Engineer: The target is a DUF2442 domain-containing protein from Chryseobacterium.
Target sequence: MKSFDIKEIIGNKGKIVFDDLSTIDISLGIENNIDNLKEDLLQVELVNGNLLDVGWNPSFDIEGYFNVCVIKDYDWMGPFYLKKCNQWNDLNELIKEAIKFNLEK
Starting binder sequence: MKKINAKILQMAVQKYAFKHGIGISEAIYIFIHKLKEYLGISDEYVDSLYKKFDSFDKEEKFEALVKLIEERGVDEEFLEKLEQ

This is the structural model for those sequences.
Amino acid sequence: MKSFDIKEIIGNKGKIVFDDLSTIDISLGIENNIDNLKEDLLQVELVNGNLLDVGWNPSFDIEGYFNVCVIKDYDWMGPFYLKKCNQWNDLNELIKEAIKFNLEK
Amino acid sequence: MKKINAKILQMAVQKYAFKHGIGISEAIYIFIHKLKEYLGISDEYVDSLYKKFDSFDKEEKFEALVKLIEERGVDEEFLEKLEQ
């Protein structure tokens, strides 16, 4: 996989509000993309009104992590769901898990 | 020091980000700029805040915004303008 197909992953489960993730060439790995890894990478308004929020923290830091969040009631400082990973393959699966978590709640 | 209704401000930040198709961190950054213009705060003060601001995560950025609003005393009219 050379890039995320965010539209395919999201499908009809939400509306993409902000997407800097789908333009990243993930075949280059984390180290060679570090200048693109910031705290705001993907924000999706899910069908139930919750927010899917994906970012890398600390921004531009090789020792950082992807944060995959589901935000309820605009409480983006207190996520309803939060999981972390530091690999591209893990991120893909974690986004799918977050959407599934949101639908089952 | 009185607490501002941070929940209303959190909501305003996310609504602004959605309306304009930008990230939440960028929306907070824009709110600080709007506050600067509303209060007539110098560019030097804002530059000082923003230089340190680049190292903040969005929670730290939001707390800085709340603190600035509480110190300078803005009203709900300003908050309504932020959402537009």

Analyst: The structures and the binding changes are both computed, judged by how a structure prediction model rates the interface; nothing here is a lab measurement.

Engineer: The first candidate carries Lys52→Glu, in the binder's helix 3. Lys52 has no steady contact with the target. What does the edit do to the binder's affinity?

Analyst: Nothing meaningful; predicted affinity holds steady, and the parent sequence stays as it was. Glu52 finds no steady contact either. Reversing a charge probably matters little this far from the target's surface.

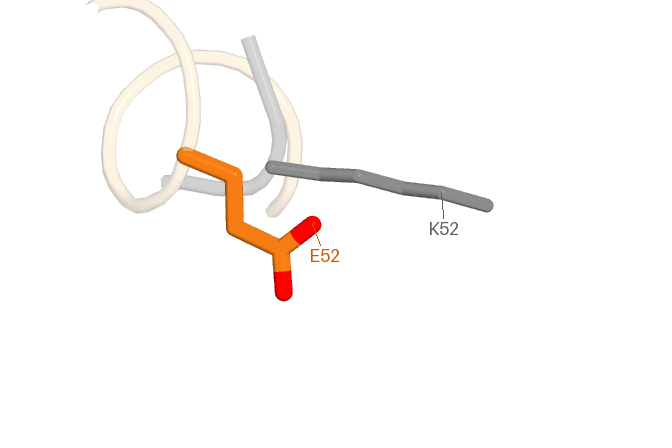
Close-up of Lys52→Glu, with the old side chain gray and the new one orange; no target residue, which would be blue, is close enough to be drawn. These views use one predicted model apiece and draw its polar contacts as dashes; the text counts only contacts that most of the models share.

Engineer: Next is Met11→Gln, in helix 1. Met11 packs against the target's Tyr74. Any binding penalty?

Analyst: None predicted, and no bonus either, so the parent sequence is kept. Gln11 still packs on Tyr74. Nearby, binder Gln10 loses its hydrogen bonds to Asp75 and Trp76, while Gln14 gains one to Trp76. Gln is polar but similar in length to Met, which may be why the swap is tolerated.

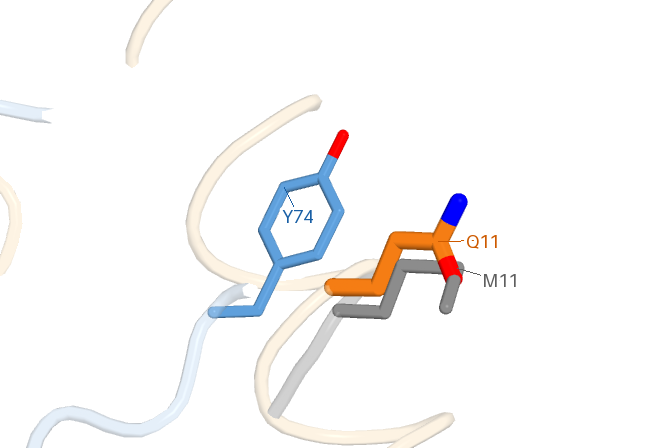
Close-up of Met11→Gln beside the target's Tyr74.

Engineer: Now Met11→Phe/Gln14→Trp/Phe56→Lys. In the parent sequence, Met11 and Gln14 both pack on Tyr74, and Phe56, in the loop before helix 4, only brushes Glu39. True or false: binding changes very little?

Analyst: False; binding is predicted to deteriorate, and the parent sequence stands. Phe11 stays on Tyr74, Trp14 adds contact with Leu51, and Lys56 gains nothing firm. Meanwhile, binder Phe18 loses its packing on Leu51, and Lys58 loses its salt bridge with Asp40. The bulk of Trp14 may be crowding Phe18 off Leu51, but the three edits can't be separated.

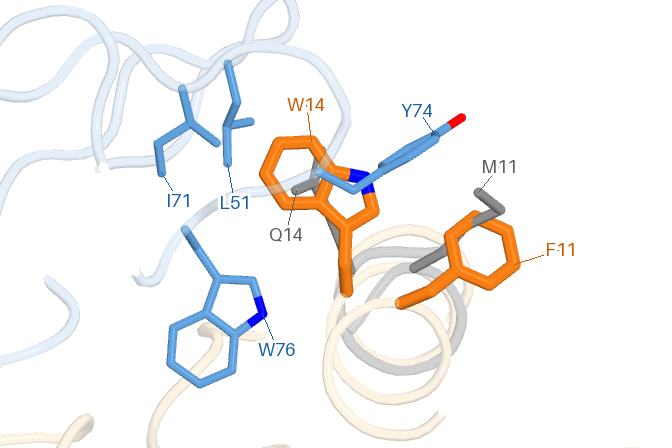
Close-up of Gln14→Trp and Met11→Phe, with the target's Leu51, Ile71, Tyr74 and Trp76.

Engineer: Glu59→Asp, in helix 4. Glu59 packs on the target's Met77. Is this candidate worth pursuing for binding?

Analyst: Not for binding; it's predicted to be unchanged, and the parent sequence stays. Asp59 keeps the contact with Met77, and neighbouring Glu63 now reaches Met77 too. The edit keeps the negative charge and shortens the side chain only slightly, which probably explains the small effect.

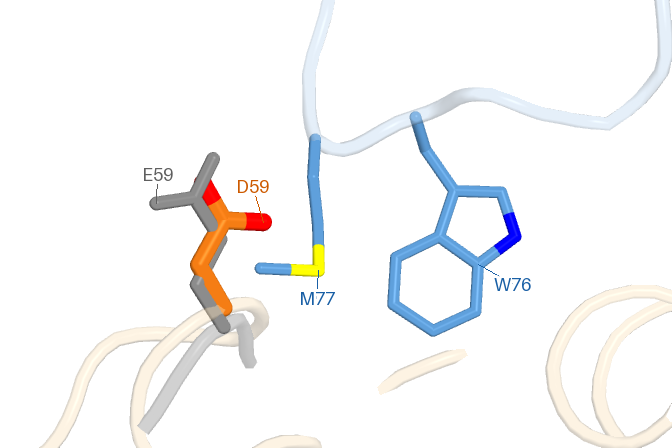
Close-up of Glu59→Asp near the target's Trp76 and Met77.

Engineer: Phe62→Arg is also in helix 4, where Phe62 packs on Trp76 and Met77. What does it do to affinity?

Analyst: Nothing meaningful, by prediction, so the parent sequence carries on. Arg62 gives up Met77 but still packs on Trp76. Its long side chain may cover enough of that aromatic surface to stand in for Phe.

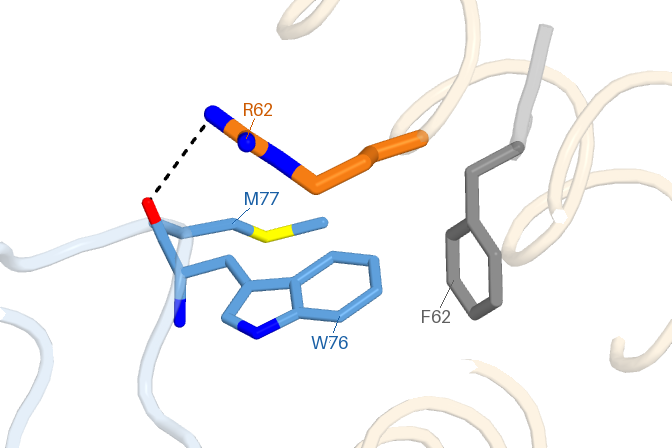
Close-up of Phe62→Arg near the target's Trp76 and Met77.

Engineer: The next candidate combines Met11→Ile/Gln14→Pro/Lys58→Tyr. Met11 and Gln14 sit on Tyr74. Lys58, in helix 4, packs on Glu39 and Trp76 and forms salt bridges with Asp40 and Asp53. Any binding penalty?

Analyst: Yes, a large one is predicted, and the parent sequence is retained. Ile11 and Pro14 still touch Tyr74, and Tyr58 hydrogen-bonds to Asp40 and to the backbone of Glu39, but the salt bridges are gone. Proline also fits poorly inside a helix. Either change could contribute; the set doesn't show which one matters.

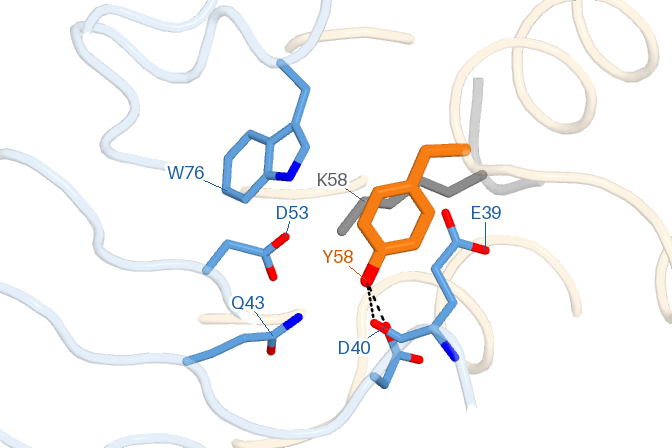
Close-up of Lys58→Tyr, with the target's Glu39, Asp40, Gln43, Asp53 and Trp76.

Engineer: Then Lys58→Gln on its own, removing the same salt bridges to Asp40 and Asp53. True or false: it changes binding very little?

Analyst: False; binding is predicted to deteriorate badly, and the parent sequence remains. The model doesn't settle on a reliable placement, so there are no new contacts to interpret. Losing the positive charge among acidic residues is one suspect, but only a suspect.

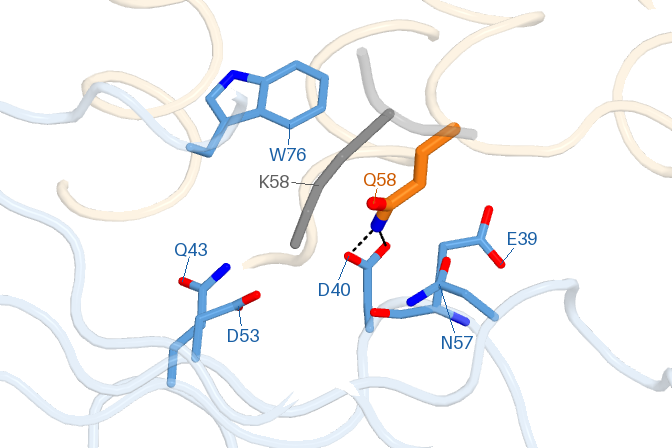
Close-up of Lys58→Gln, with the target's Glu39, Asp40, Gln43, Asp53, Asn57 and Trp76.

Engineer: Lys58 changes again in Val13→Ile/Asp57→Glu/Lys58→Ser. Val13, in helix 1, packs on Trp76; binder Asp57, in the loop, brushes Glu39 and the target's Asn57. Worth pursuing for binding?

Analyst: Not for binding; it's predicted to be unchanged, so the parent sequence stays. Ile13 keeps Trp76, Glu57 packs on Pro58, and Ser58 loses the salt bridges but hydrogen-bonds to Glu39. Loss of charge at position 58 therefore can't by itself explain the Gln result. Whether the companion edits compensate is unknown.

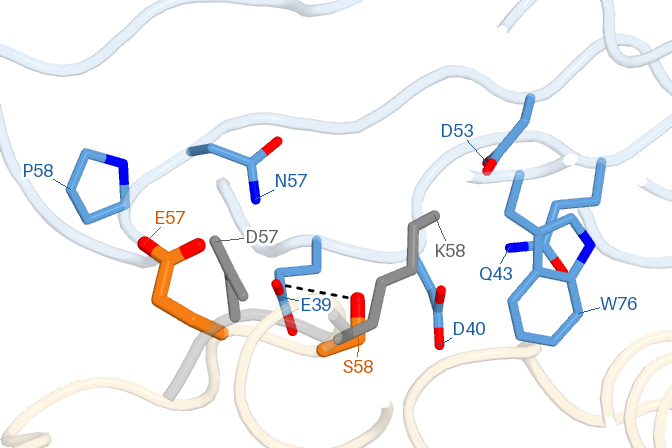
Close-up of Lys58→Ser and Asp57→Glu, with the target's Glu39, Asp40, Gln43, Asp53, Asn57, Pro58 and Trp76.

Engineer: Ile22→Leu, in the loop before helix 2. Ile22 makes only marginal contact with the target's Phe18 and Gln43. What does the edit do to affinity?

Analyst: Nothing meaningful is predicted, and the parent sequence is unchanged. Leu22 makes the same marginal contacts. The two side chains are equally greasy and the same size, so a small effect is unsurprising.

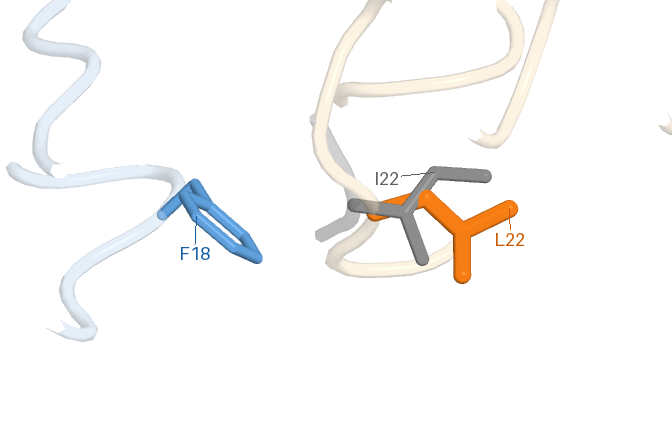
Close-up of Ile22→Leu near the target's Phe18.

Engineer: Phe56→Met returns to the loop before helix 4, where Phe56 just grazes Glu39. Any binding penalty?

Analyst: None; a bonus is predicted, and this candidate becomes the parent sequence. The backbone at Met56 now hydrogen-bonds to the target's Asn57. In helix 1, Gln10 bonds to the backbone of Trp76 and Met77, and Gln14 bonds to Trp76, although Gln10's bond to Asp75 is lost. Met is slimmer and more flexible than Phe, which may let the loop sit closer.

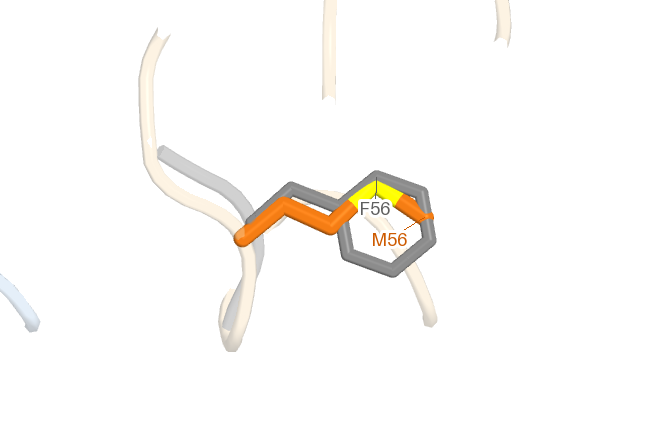
Close-up of Phe56→Met, with the old binder laid onto the new pose; no target residue is close enough to be drawn.

Engineer: On that new parent, Lys7→Asn in helix 1. Lys7 comes only marginally near Asp73. True or false: binding changes very little?

Analyst: True, by prediction, and the parent sequence holds. Asn7 has no steady target contact. A positive charge so loosely engaged with Asp73 was probably contributing little.

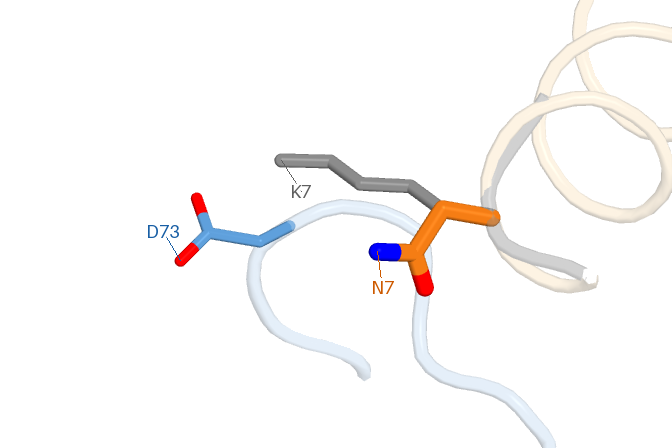
Close-up of Lys7→Asn near the target's Asp73.

Engineer: Gln14→Ala. Gln14 now packs on Leu51 and Tyr74 and hydrogen-bonds to Trp76. Is it worth pursuing for binding?

Analyst: Not for binding; the prediction is no real change, and the parent sequence stays. Ala14 loses Leu51 and the hydrogen bond but still packs on Tyr74 and Trp76. That remaining contact may be enough, which suggests the Gln14 hydrogen bond isn't essential.

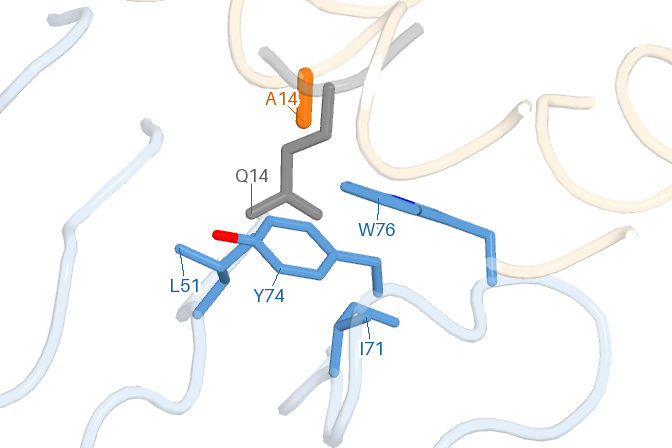
Close-up of Gln14→Ala, with the target's Leu51, Ile71, Tyr74 and Trp76.

Engineer: Met11→Tyr/Gln14→Val/Ile24→Trp. Met11 sits on Tyr74, Gln14 is as just described, and Ile24, in helix 2, packs on Gln43 and Trp76. What happens to affinity?

Analyst: It is predicted to drop a long way, so the parent sequence is kept. Tyr11 and Val14 hold on to Tyr74, and Trp24 spreads over Gln43, Leu51, Asp53 and Trp76. But Phe18 loses Leu51, and Gln10 loses Met77. Trp24 may be too bulky for this spot, though the edits came together.

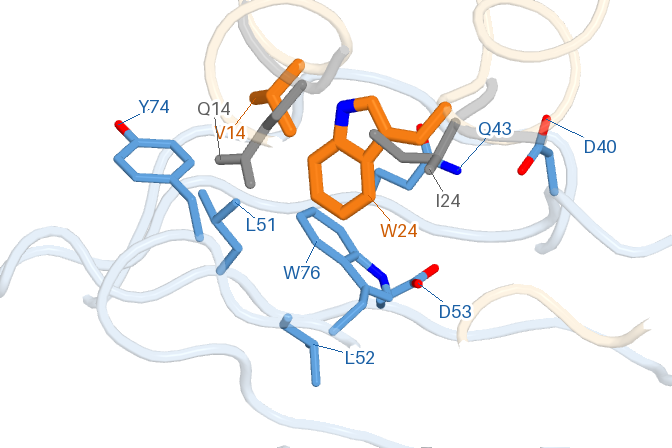
Close-up of Ile24→Trp and Gln14→Val, with the target's Asp40, Gln43, Leu51, Leu52, Asp53, Tyr74 and Trp76.

Engineer: Glu26→Thr, in helix 2. Glu26 lies at the edge of contact with the target's Asp40. Any binding penalty?

Analyst: None; it's a predicted bonus, and the candidate becomes the parent sequence. The backbone at Thr26 hydrogen-bonds to Asp40. Replacing Glu also removes a negative charge beside an acidic residue, a likely source of the gain.

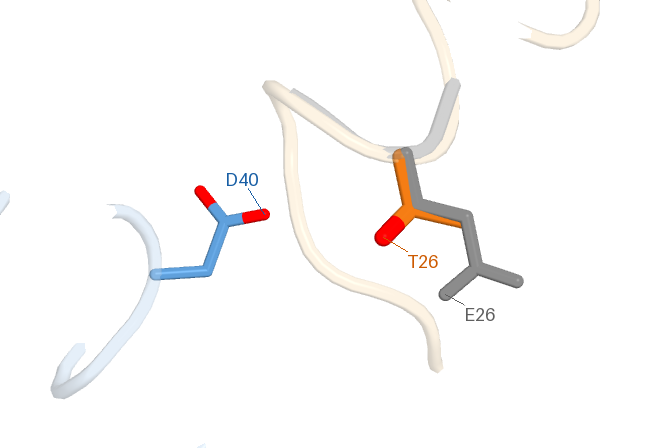
Close-up of Glu26→Thr near the target's Asp40.

Engineer: From there, Met11→Glu/Ile24→Val/Glu59→Gly. Met11 packs on Tyr74, Ile24 on Gln43 and Trp76, and Glu59 on Met77. True or false: binding changes very little?

Analyst: False; binding is predicted to improve, and this becomes the parent sequence. Glu11 stays on Tyr74. Val24 keeps its packing, and its backbone hydrogen-bonds to Gln43 as well as Asp40. Gly59 has almost no contact left. The contacts don't show which edit drives the gain.

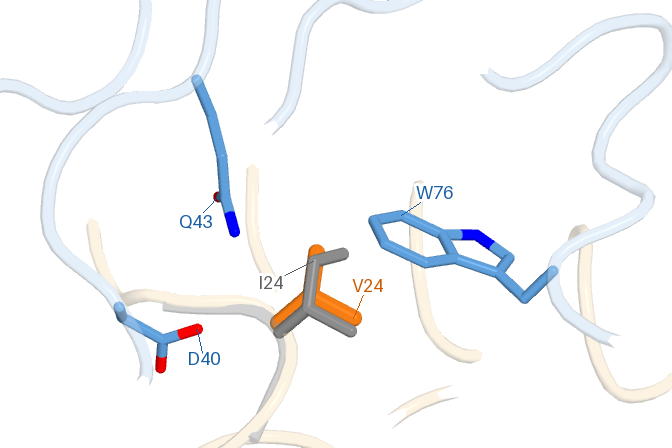
Close-up of Ile24→Val, with the target's Asp40, Gln43 and Trp76.

Engineer: Asp57→Ile, in the binder's loop. Asp57 skims Glu39, Asn57 and Asn67 of the target. Is the candidate worth pursuing for binding?

Analyst: No, it's predicted to bind worse, and the parent sequence stands. Ile57 packs on Asn57, Asn67 and Leu82, yet the neighbouring Lys58 loses its backbone hydrogen bond to Glu39. A greasy side chain is probably a poor match for the two polar Asn residues.

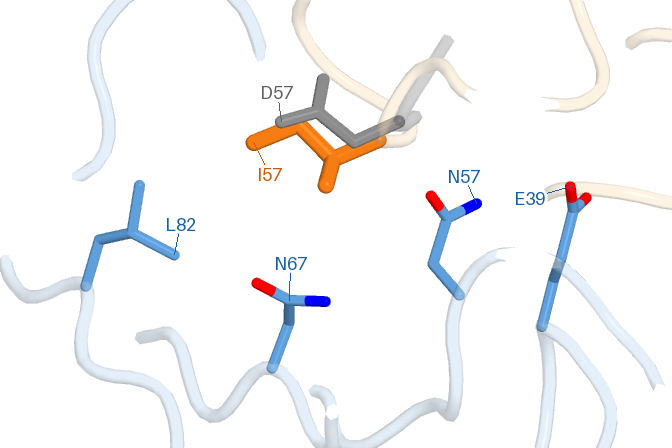
Close-up of Asp57→Ile, with the target's Glu39, Asn57, Asn67 and Leu82.

Engineer: Glu11→Leu tests position 11 alone. Glu11 packs on Tyr74. What does it do to affinity?

Analyst: Lowers it, by prediction, so the parent sequence keeps Glu11. Leu11 also packs on Tyr74, but Gln14 loses Leu51. Since the direct contact survives, the loss may come from swapping a charged side chain for a greasy one.

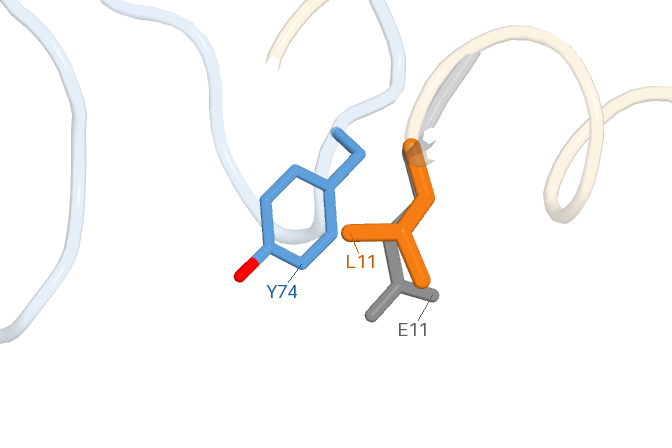
Close-up of Glu11→Leu near the target's Tyr74.

Engineer: Met1→Gly/Lys15→Leu/Phe18→Ile. Met1 touches nothing steadily, Lys15 is marginal to Tyr74, and the binder's Phe18 packs on Val17 and Leu51. Any binding penalty?

Analyst: None predicted, and no bonus either; the parent sequence is unchanged. Leu15 now packs on Tyr74, while Ile18 keeps Val17 but loses Leu51. Those changes may offset each other.

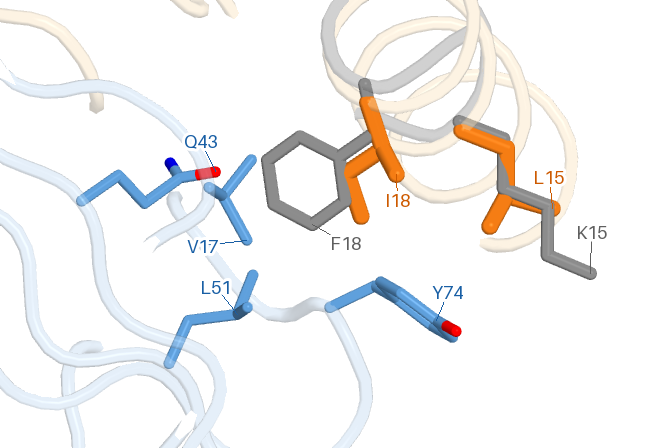
Close-up of Phe18→Ile and Lys15→Leu, with the target's Val17, Gln43, Leu51 and Tyr74.

Engineer: Which sequence is the overall best?

Analyst: The one with Met11→Glu/Ile24→Val/Glu26→Thr/Phe56→Met/Glu59→Gly. Its predicted improvement over the start is large, and its modelled interface is confident.
Final binder sequence: MKKINAKILQEAVQKYAFKHGIGVSTAIYIFIHKLKEYLGISDEYVDSLYKKFDSMDKGEKFEALVKLIEERGVDEEFLEKLEQ

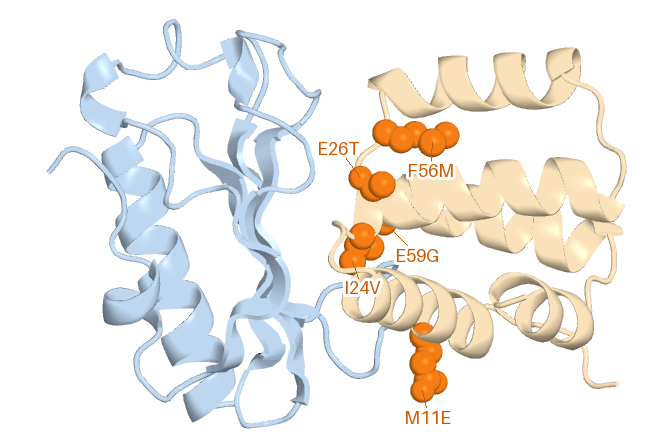
The whole final complex, with the target pale blue, the binder pale orange, and the side chains that differ from the start shown as orange spheres.

Engineer: So what does this target want from a binder?

Analyst: The predictions favor a helical face that covers Tyr74, Trp76 and Met77 while meeting the acidic patch at Glu39, Asp40 and Asp53.

Over Tyr74, position 11 favors a polar or charged side chain: Gln is tolerated, and Glu outperforms Leu. Phe, Ile and Tyr appear only in losing combinations. Position 14 accepts Gln or Ala; Trp, Pro and Val there also come only in losing sets, so the blame is uncertain.

Position 24 suits a compact greasy residue such as Val or Ile against Gln43 and Trp76; Trp is doubtful. Position 62 needs reach over Trp76, which Phe or Arg can supply.

Near the acidic patch, Lys58 is the safest choice. Gln is costly there, although Ser is tolerated alongside other edits. At position 26, uncharged Thr is favored over Glu. In the loop, Met is favored over Phe at position 56, and position 57 should stay polar, facing the target's Asn57 and Asn67.

Above all, a new contact is not a gain in itself: several losing candidates add packing while disturbing their neighbours.